# Designing a nanobody against the exodeoxyribonuclease 7 small subunit

The target is the small subunit of exodeoxyribonuclease 7 from Phoenicibacter congonensis, or possibly one domain of it. The site is a largely helical surface, rich in charged side chains, together with a loop near the N-terminus.

Target sequence: MAEEKETKTFNELYASLEEVINKLEAGNLELEQSLNEYSKGVKIVAELQSKLDASEVMIKELAGEIDKDTDSGSSTISHS

Starting nanobody, 112 residues: EVQLVESGGGLVQAGGSLRLSCVASGINIDDDVLAWYRQPPGNERDWVATIGDYTIEYADSVKGRFTVSRDNAKNTLYLQMNSLEPEDTATYYCWDYLNPIWGQGTLVTVSS

Structure prediction before any mutation:
Amino acid sequence: MAEEKETKTFNELYASLEEVINKLEAGNLELEQSLNEYSKGVKIVAELQSKLDASEVMIKELAGEIDKDTDSGSSTISHS
Amino acid sequence: EVQLVESGGGLVQAGGSLRLSCVASGINIDDDVLAWYRQPPGNERDWVATIGDYTIEYADSVKGRFTVSRDNAKNTLYLQMNSLEPEDTATYYCWDYLNPIWGQGTLVTVSS
Repeated sequence: MAEEKETKTFNELYASLEEVINKLEAGNLELEQSLNEYSKGVKIVAELQSKLDASEVMIKELAGEIDKDTDSGSSTISHS
Repeated sequence: EVQLVESGGGLVQAGGSLRLSCVASGINIDDDVLAWYRQPPGNERDWVATIGDYTIEYADSVKGRFTVSRDNAKNTLYLQMNSLEPEDTATYYCWDYLNPIWGQGTLVTVSS
């Protein structure tokens, strides 16, 4: 069986962040509620940043493969 | 003072295993979004794995060989590294996205 934890997509996390921002901007939350929403928002931003870091690694891997394919007949230029 | 201290690195032969630890002090990492990064000699620091409420993800190069976990009672993040390859040689760093500081890292050297 695959892992049971559901990993949210970038778009799902972004929508959740917008929801948090809207609640905070409305200005009607009690202090404790505001702190809880802010904390939730900070965690969502952290998860979004992690997904960008993962995409950066994937892009580096694709760029390496594209360089190989493009150069397969003529050049050995590799990034390092 | 807020510190992240990595440990557990060393010299290991290819095919071997190591378990890295990252102990936090001055902060509570309970339910934080945490990650491992590595910096191979002469290269950039690259993302390796993340553990958070909505995410457990691994770089393709380590998927199936590395496992990230944490023990909130000990305020510690772990990276179990199995089937190590020479390409895994790097200084490994832990990272808390909610308290963005870098530690000194722990060096892992995998010999063939």

All structures here, and the binding outcomes drawn from them, are computed rather than measured. Numbering runs sequentially along each chain and follows no antibody scheme.

At the start, the binder's CDR1 and CDR2 loops meet the helix around target Glu47, and CDR2 also reaches target Thr7 and Lys8. CDR3 lies along the helix from target Val42 to Asp53, and the framework extends the interface to target Lys60. Each variant is compared with the working design, the best so far.

## 1. Tyr54Arg

Is predicted binding tighter or looser after Tyr54Arg? Looser. Binder Tyr54, in CDR2, rests against target Lys8, Leu13 and Glu47, and its backbone hydrogen-bonds to Lys8 and Glu47. The variant cannot be placed reliably on the target, so its contacts offer no explanation. Tyrosine stays.

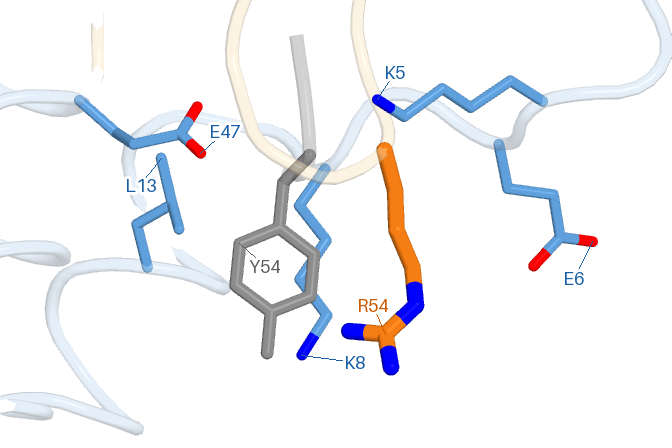
Tyr54Arg laid onto the earlier pose, with the old side chain gray, the new one orange and target residues, including Lys8, Leu13 and Glu47, blue. These views use one predicted model apiece and draw its polar contacts as dashes; the text follows the consensus of the predictions, so the two can differ.

## 2. Tyr54Asp and Tyr97Trp

Would a variant with Tyr54Asp and Tyr97Trp lose grip on the target? Yes, its grip is predicted to loosen. Binder Tyr97, in CDR3, lies against target Ala46, Gln49 and Ser50 and hydrogen-bonds to target Asp53. Tryptophan lacks its hydroxyl, while aspartate at 54 would bring negative charge near target Glu47. Either could hurt, but no dependable pose emerges.

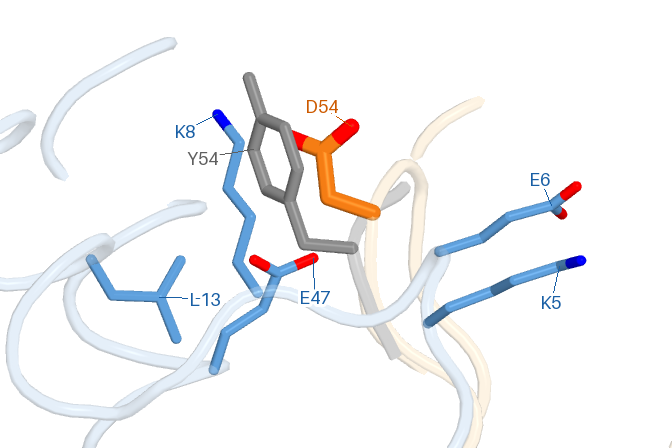
Tyr54Asp beside target Lys8, Leu13 and Glu47.

## 3. Gly52Ala and Thr55Met

Suppose Gly52Ala and Thr55Met enter CDR2: what happens to predicted binding? Probably little. Alanine packs against target Glu47, which glycine only grazes. Methionine trades threonine's hydrogen bonds to target Glu47 for packing against Glu47 and Lys51. The gains and losses may cancel, and neither substitution is kept.

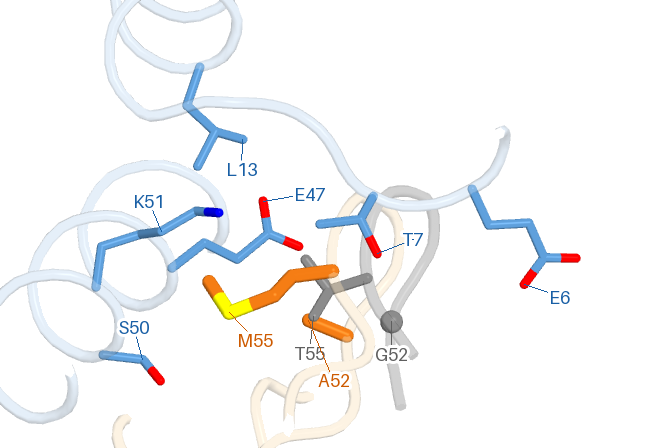
Gly52Ala and Thr55Met near target Glu47, Ser50 and Lys51.

## 4. Val33Tyr

Up, down or flat: where does computed binding go after Val33Tyr? Down. Binder Val33, in CDR1, sits against target Ala46 and Glu47. The variant has no trustworthy pose, perhaps because an aromatic ring is too large for the space that valine fills.

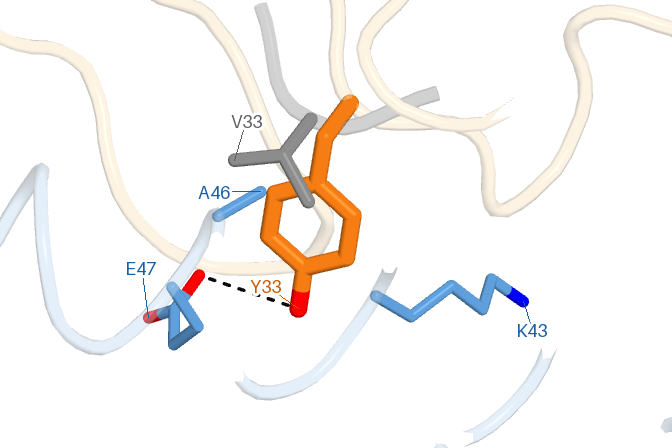
Val33Tyr beside target Lys43, Ala46 and Glu47.

## 5. Asp31Ser and Asp53Tyr

What, in brief, do the binder substitutions Asp31Ser and Asp53Tyr do? They leave predicted binding essentially unaltered. CDR1 position 31 only brushes target Lys43 with either residue. CDR2 position 53 keeps its hydrogen bond to target Glu47, a backbone contact that presumably tolerates a different side chain. Neither substitution is carried forward.

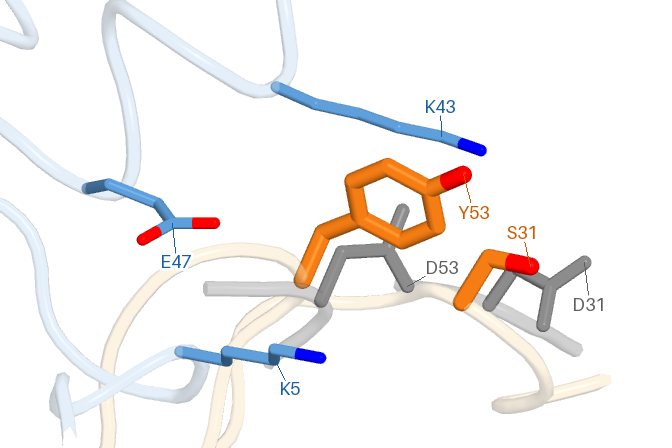
Asp31Ser and Asp53Tyr with target Lys5, Lys43 and Glu47.

## 6. Thr50Tyr

At best estimate, does Thr50Tyr strengthen, weaken or preserve binding? It weakens it, by this prediction. Binder Thr50, in CDR2, both touches and hydrogen-bonds to target Ser50. Tyrosine carries its hydroxyl much farther out and may not fit, though there is no reliable pose to confirm this.

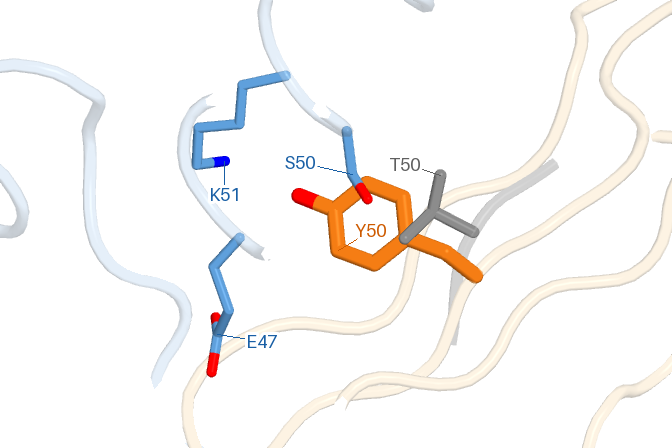
Thr50Tyr facing target Glu47, Ser50 and Lys51.

## 7. Gly52Asn and Thr55Asp

Is modelled binding tighter or looser after Gly52Asn and Thr55Asp? Neither, really. Asparagine, like glycine, hardly reaches target Glu47. Binder position 55 gives up its hydrogen bonds to target Glu47 and bonds to target Thr7, while binder Tyr54 gains a hydrogen bond to Glu47. The exchange appears even, and the starting sequence remains the working design.

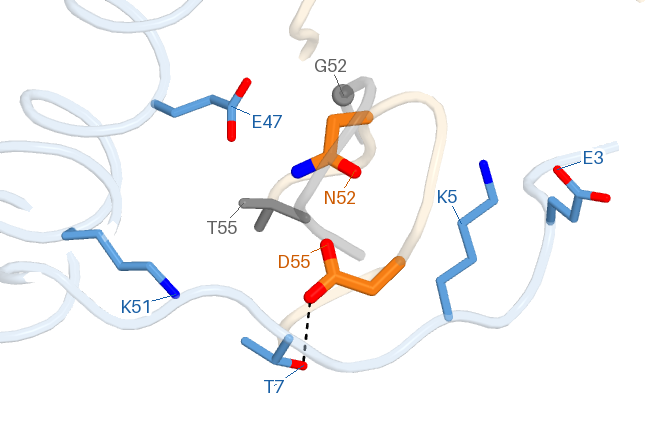
Gly52Asn and Thr55Asp near target Thr7, Glu47 and Lys51.

## 8. Glu57Asp

If the Glu57Asp variant were made, would it lose grip? No, its grip is expected to tighten. This CDR2 residue keeps its salt bridge to target Lys51 and stops packing against target Thr7. The shorter acid may hold the bridge at less cost in flexibility, although the contacts alone do not explain the gain. Asp57 joins the working design.

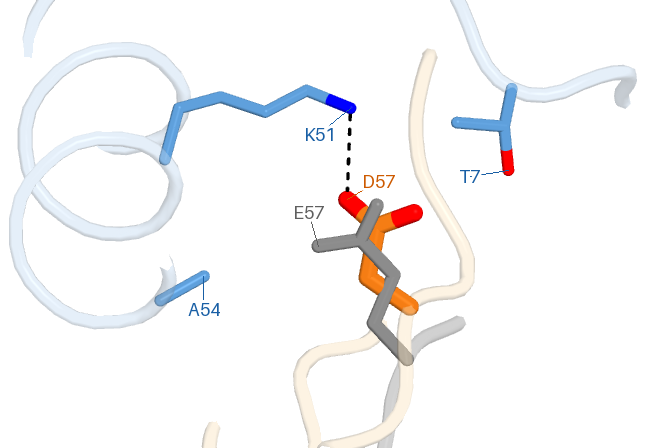
Glu57Asp with target Thr7, Lys51 and Ala54.

## 9. Tyr54Thr and Ile56Thr

Suppose Tyr54Thr and Ile56Thr are introduced: how does binding respond? It is predicted to weaken, and no convincing pose is found. Threonine may be too short to replace tyrosine against target Lys8, Leu13 and Glu47. Binder Ile56 makes a backbone hydrogen bond to target Thr7, however, so either CDR2 substitution could be responsible.

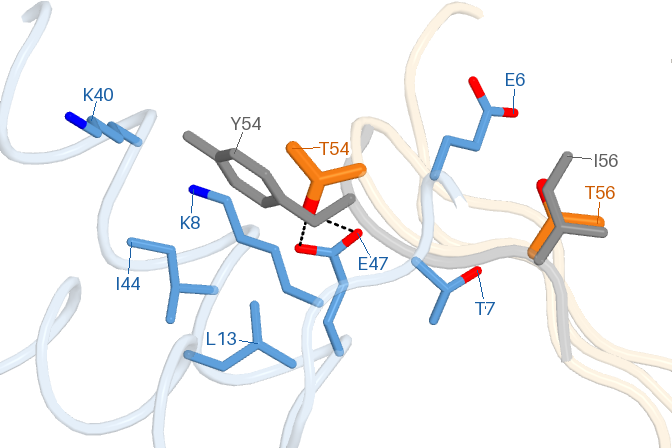
Tyr54Thr and Ile56Thr near target Thr7, Lys8, Leu13 and Glu47.

## 10. Asp57Asn

Does predicted binding go up, go down or stay flat after Asp57Asn? Down. Asparagine is about the size of aspartate but lacks the charge for a salt bridge with target Lys51. The variant's placement is uncertain, but so close a comparison suggests that the charge matters.

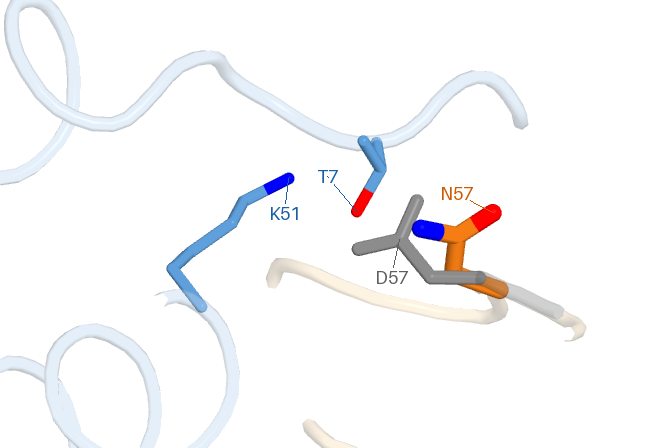
Asp57Asn beside target Thr7 and Lys51.

## 11. Thr55Ile and Pro100Arg

How would you sum up the effect of Thr55Ile with Pro100Arg? Greatly enhanced binding, as modelled. Isoleucine keeps the backbone hydrogen bond to target Glu47 and replaces threonine's side-chain bond with packing, though it no longer leans on target Thr7. In CDR3, Arg100 just grazes target Gln49, whereas proline has no lasting contact.

Elsewhere, binder Asp53 gains a salt bridge to target Lys43, and binder Asp57 a hydrogen bond to target Thr7. CDR2 may be better seated, but the credit cannot be divided between the substitutions. Both enter the working design.

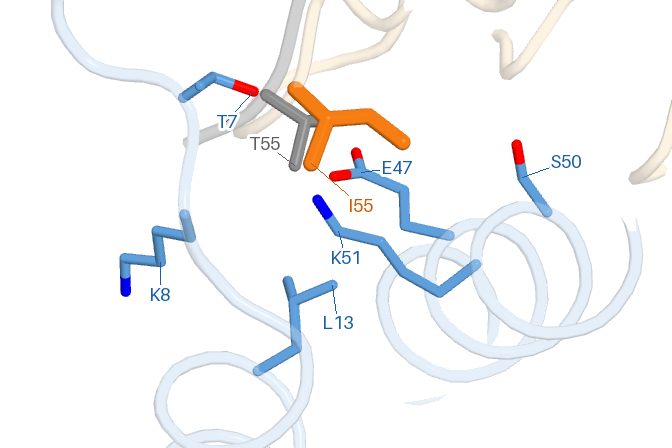
Thr55Ile among target Thr7, Leu13, Glu47 and Lys51.

## 12. Gly52Arg and Ile55Asp

Are Gly52Arg and Ile55Asp likely to strengthen, weaken or preserve binding? They weaken it, by the computed estimate. Binder Arg52 packs against target Glu47 and Lys51 and hydrogen-bonds to target Ser50, but puts its positive charge beside that lysine. Binder Asp55 loses isoleucine's hold on target Glu47.

The pose shifts. Despite some new contacts, binder Thr50 parts from target Ser50, and binder Asp53 loses its backbone bond to target Glu47. Crowding and repulsion may both contribute.

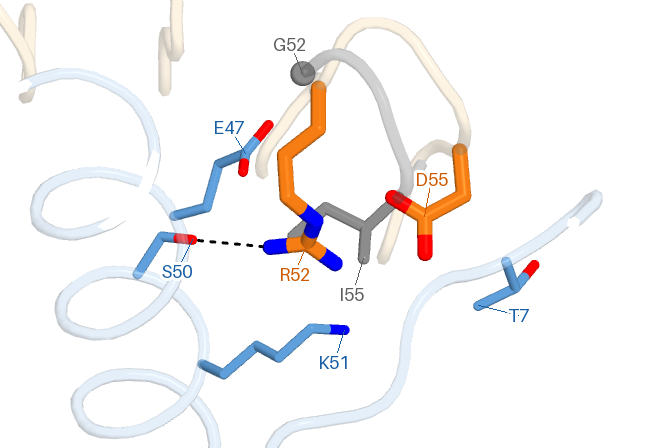
Gly52Arg and Ile55Asp, with the old binder laid onto the new pose, near target Glu47, Ser50 and Lys51.

## 13. Ile55Leu

Tighter or looser binding after Ile55Leu? Far looser, in the prediction. Leucine keeps the contacts with target Glu47 and adds packing against target Thr7 and Lys51, yet binder Asp57 loses its hydrogen bond to Thr7. The side chains are isomers, so shape is the likely cause: leucine branches farther from the backbone and may disturb its neighbours.

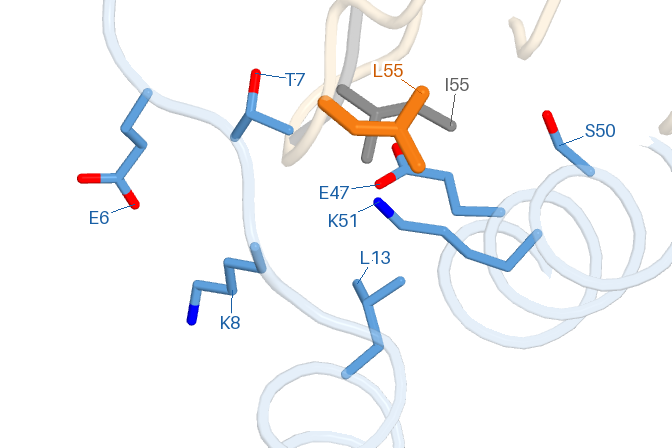
Ile55Leu among target Thr7, Leu13, Glu47 and Lys51.

## 14. Tyr54Ile and Ile55Gly

Would the binder lose grip with Tyr54Ile and Ile55Gly? Yes, its modelled grip loosens sharply. Binder Ile54 still touches target Lys8, Leu13 and Glu47, but lacks tyrosine's backbone hydrogen bonds and its contact with target Ile44. Glycine makes no consistent contact, and binder Ile56 and Asp57 lose their bonds to target Thr7. Together the substitutions seem to unseat this stretch of CDR2.

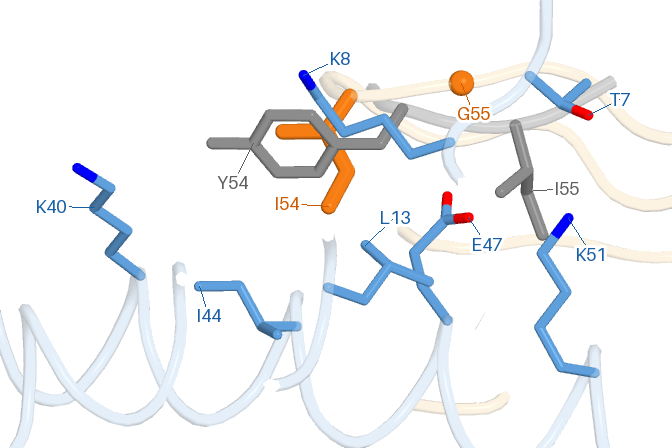
Tyr54Ile and Ile55Gly near target Thr7, Lys8, Leu13, Ile44 and Glu47.

## 15. Ile55Thr and Leu98Glu

Suppose the binder takes on Ile55Thr and Leu98Glu: what follows? Predicted binding weakens greatly. Threonine regains its side-chain hydrogen bond to target Glu47. In CDR3, glutamate replaces leucine's packing against target Val42 and Lys43 with a salt bridge to Lys43.

Meanwhile, binder Asp53 loses its own bridge to that lysine, and binder Asp57 its bond to target Thr7. The new acid may merely compete for an existing partner, though its effect cannot be separated from the loss of isoleucine.

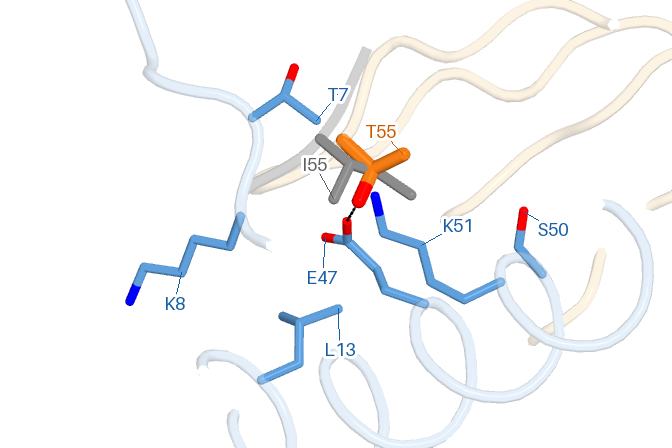
Ile55Thr among target Thr7, Leu13, Glu47 and Lys51.

## 16. Leu98Tyr and Arg100Lys

Up, down or flat: how does computed binding move after Leu98Tyr and Arg100Lys? Down. Tyrosine covers target Val42 and Lys43 as leucine does, and lysine gives up arginine's faint touch on target Gln49. Binder Ile55 also loses its backbone bond to target Glu47. These modest differences do not clearly explain the decline.

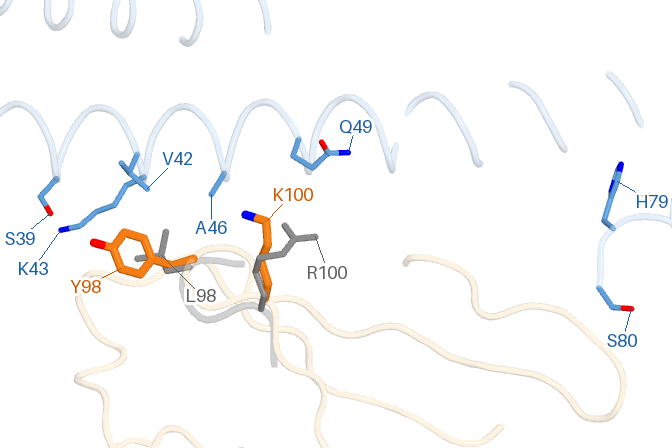
Leu98Tyr and Arg100Lys near target Val42, Lys43 and Gln49.

## 17. Tyr54Arg and Arg100Leu

What is the net consequence of Tyr54Arg with Arg100Leu? Enhanced binding, by prediction. Binder Arg54 keeps tyrosine's backbone bonds and its packing against target Lys8, Leu13, Ile44 and Glu47, and adds a salt bridge to Glu47. Binder Leu100 makes no stable contact, and binder Ile55 loses its backbone bond to target Glu47.

Arginine's long stem and charged tip plausibly suit this partly nonpolar, partly acidic patch. Yet Tyr54Arg alone lowers predicted binding in the starting design, so either its value depends on the surrounding sequence or Arg100Leu supplies the gain. Both substitutions are kept.

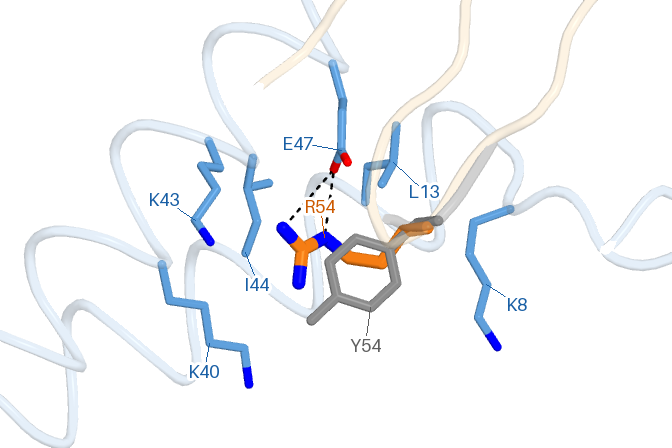
Tyr54Arg with target Lys8, Leu13, Ile44 and Glu47.

## The resulting design

The best design overall carries Tyr54Arg, Thr55Ile, Glu57Asp and Pro100Leu relative to the start. It is predicted to bind far better than the starting nanobody, with moderate confidence in the modelled interface.

Final sequence: EVQLVESGGGLVQAGGSLRLSCVASGINIDDDVLAWYRQPPGNERDWVATIGDRIIDYADSVKGRFTVSRDNAKNTLYLQMNSLEPEDTATYYCWDYLNLIWGQGTLVTVSS

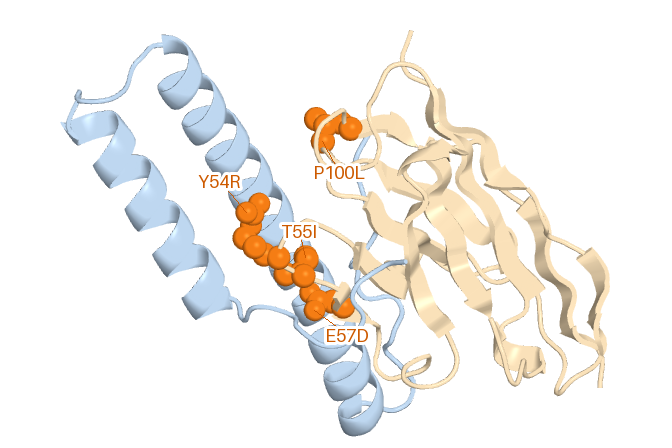
The whole final complex, with the target pale blue, the binder pale orange and the side chains that differ from the start as orange spheres.

## What this target wants from a binder

The predictions favor a CDR2 that links the target's N-terminal loop to the helix around target Glu47. Binder position 54 does best with a long side chain that packs while its backbone bonds to target Lys8: tyrosine or, in the final sequence context, arginine. Position 55 favors isoleucine strongly over leucine. Position 57 favors an acid facing target Lys51, preferably aspartate, whose hydrogen bond to target Thr7 is lost in every large predicted decline.

Around this core, the favored binder keeps compact Val33 and Thr50 against the helix, Asp53 paired with target Lys43, and Tyr97 and Leu98 for packing. In the framework, Tyr37 bonds to target Asp53, Trp47 covers target Ala54 and Val57, and Glu44 and Asp46 pair with target Lys60, though no variant tests these.

The predictions argue against tyrosine at binder positions 33 and 50 and against removing the charge at 57. Less certainly, because the evidence comes from paired substitutions, they also disfavor short side chains at 54, arginine at 52 and glutamate at 98.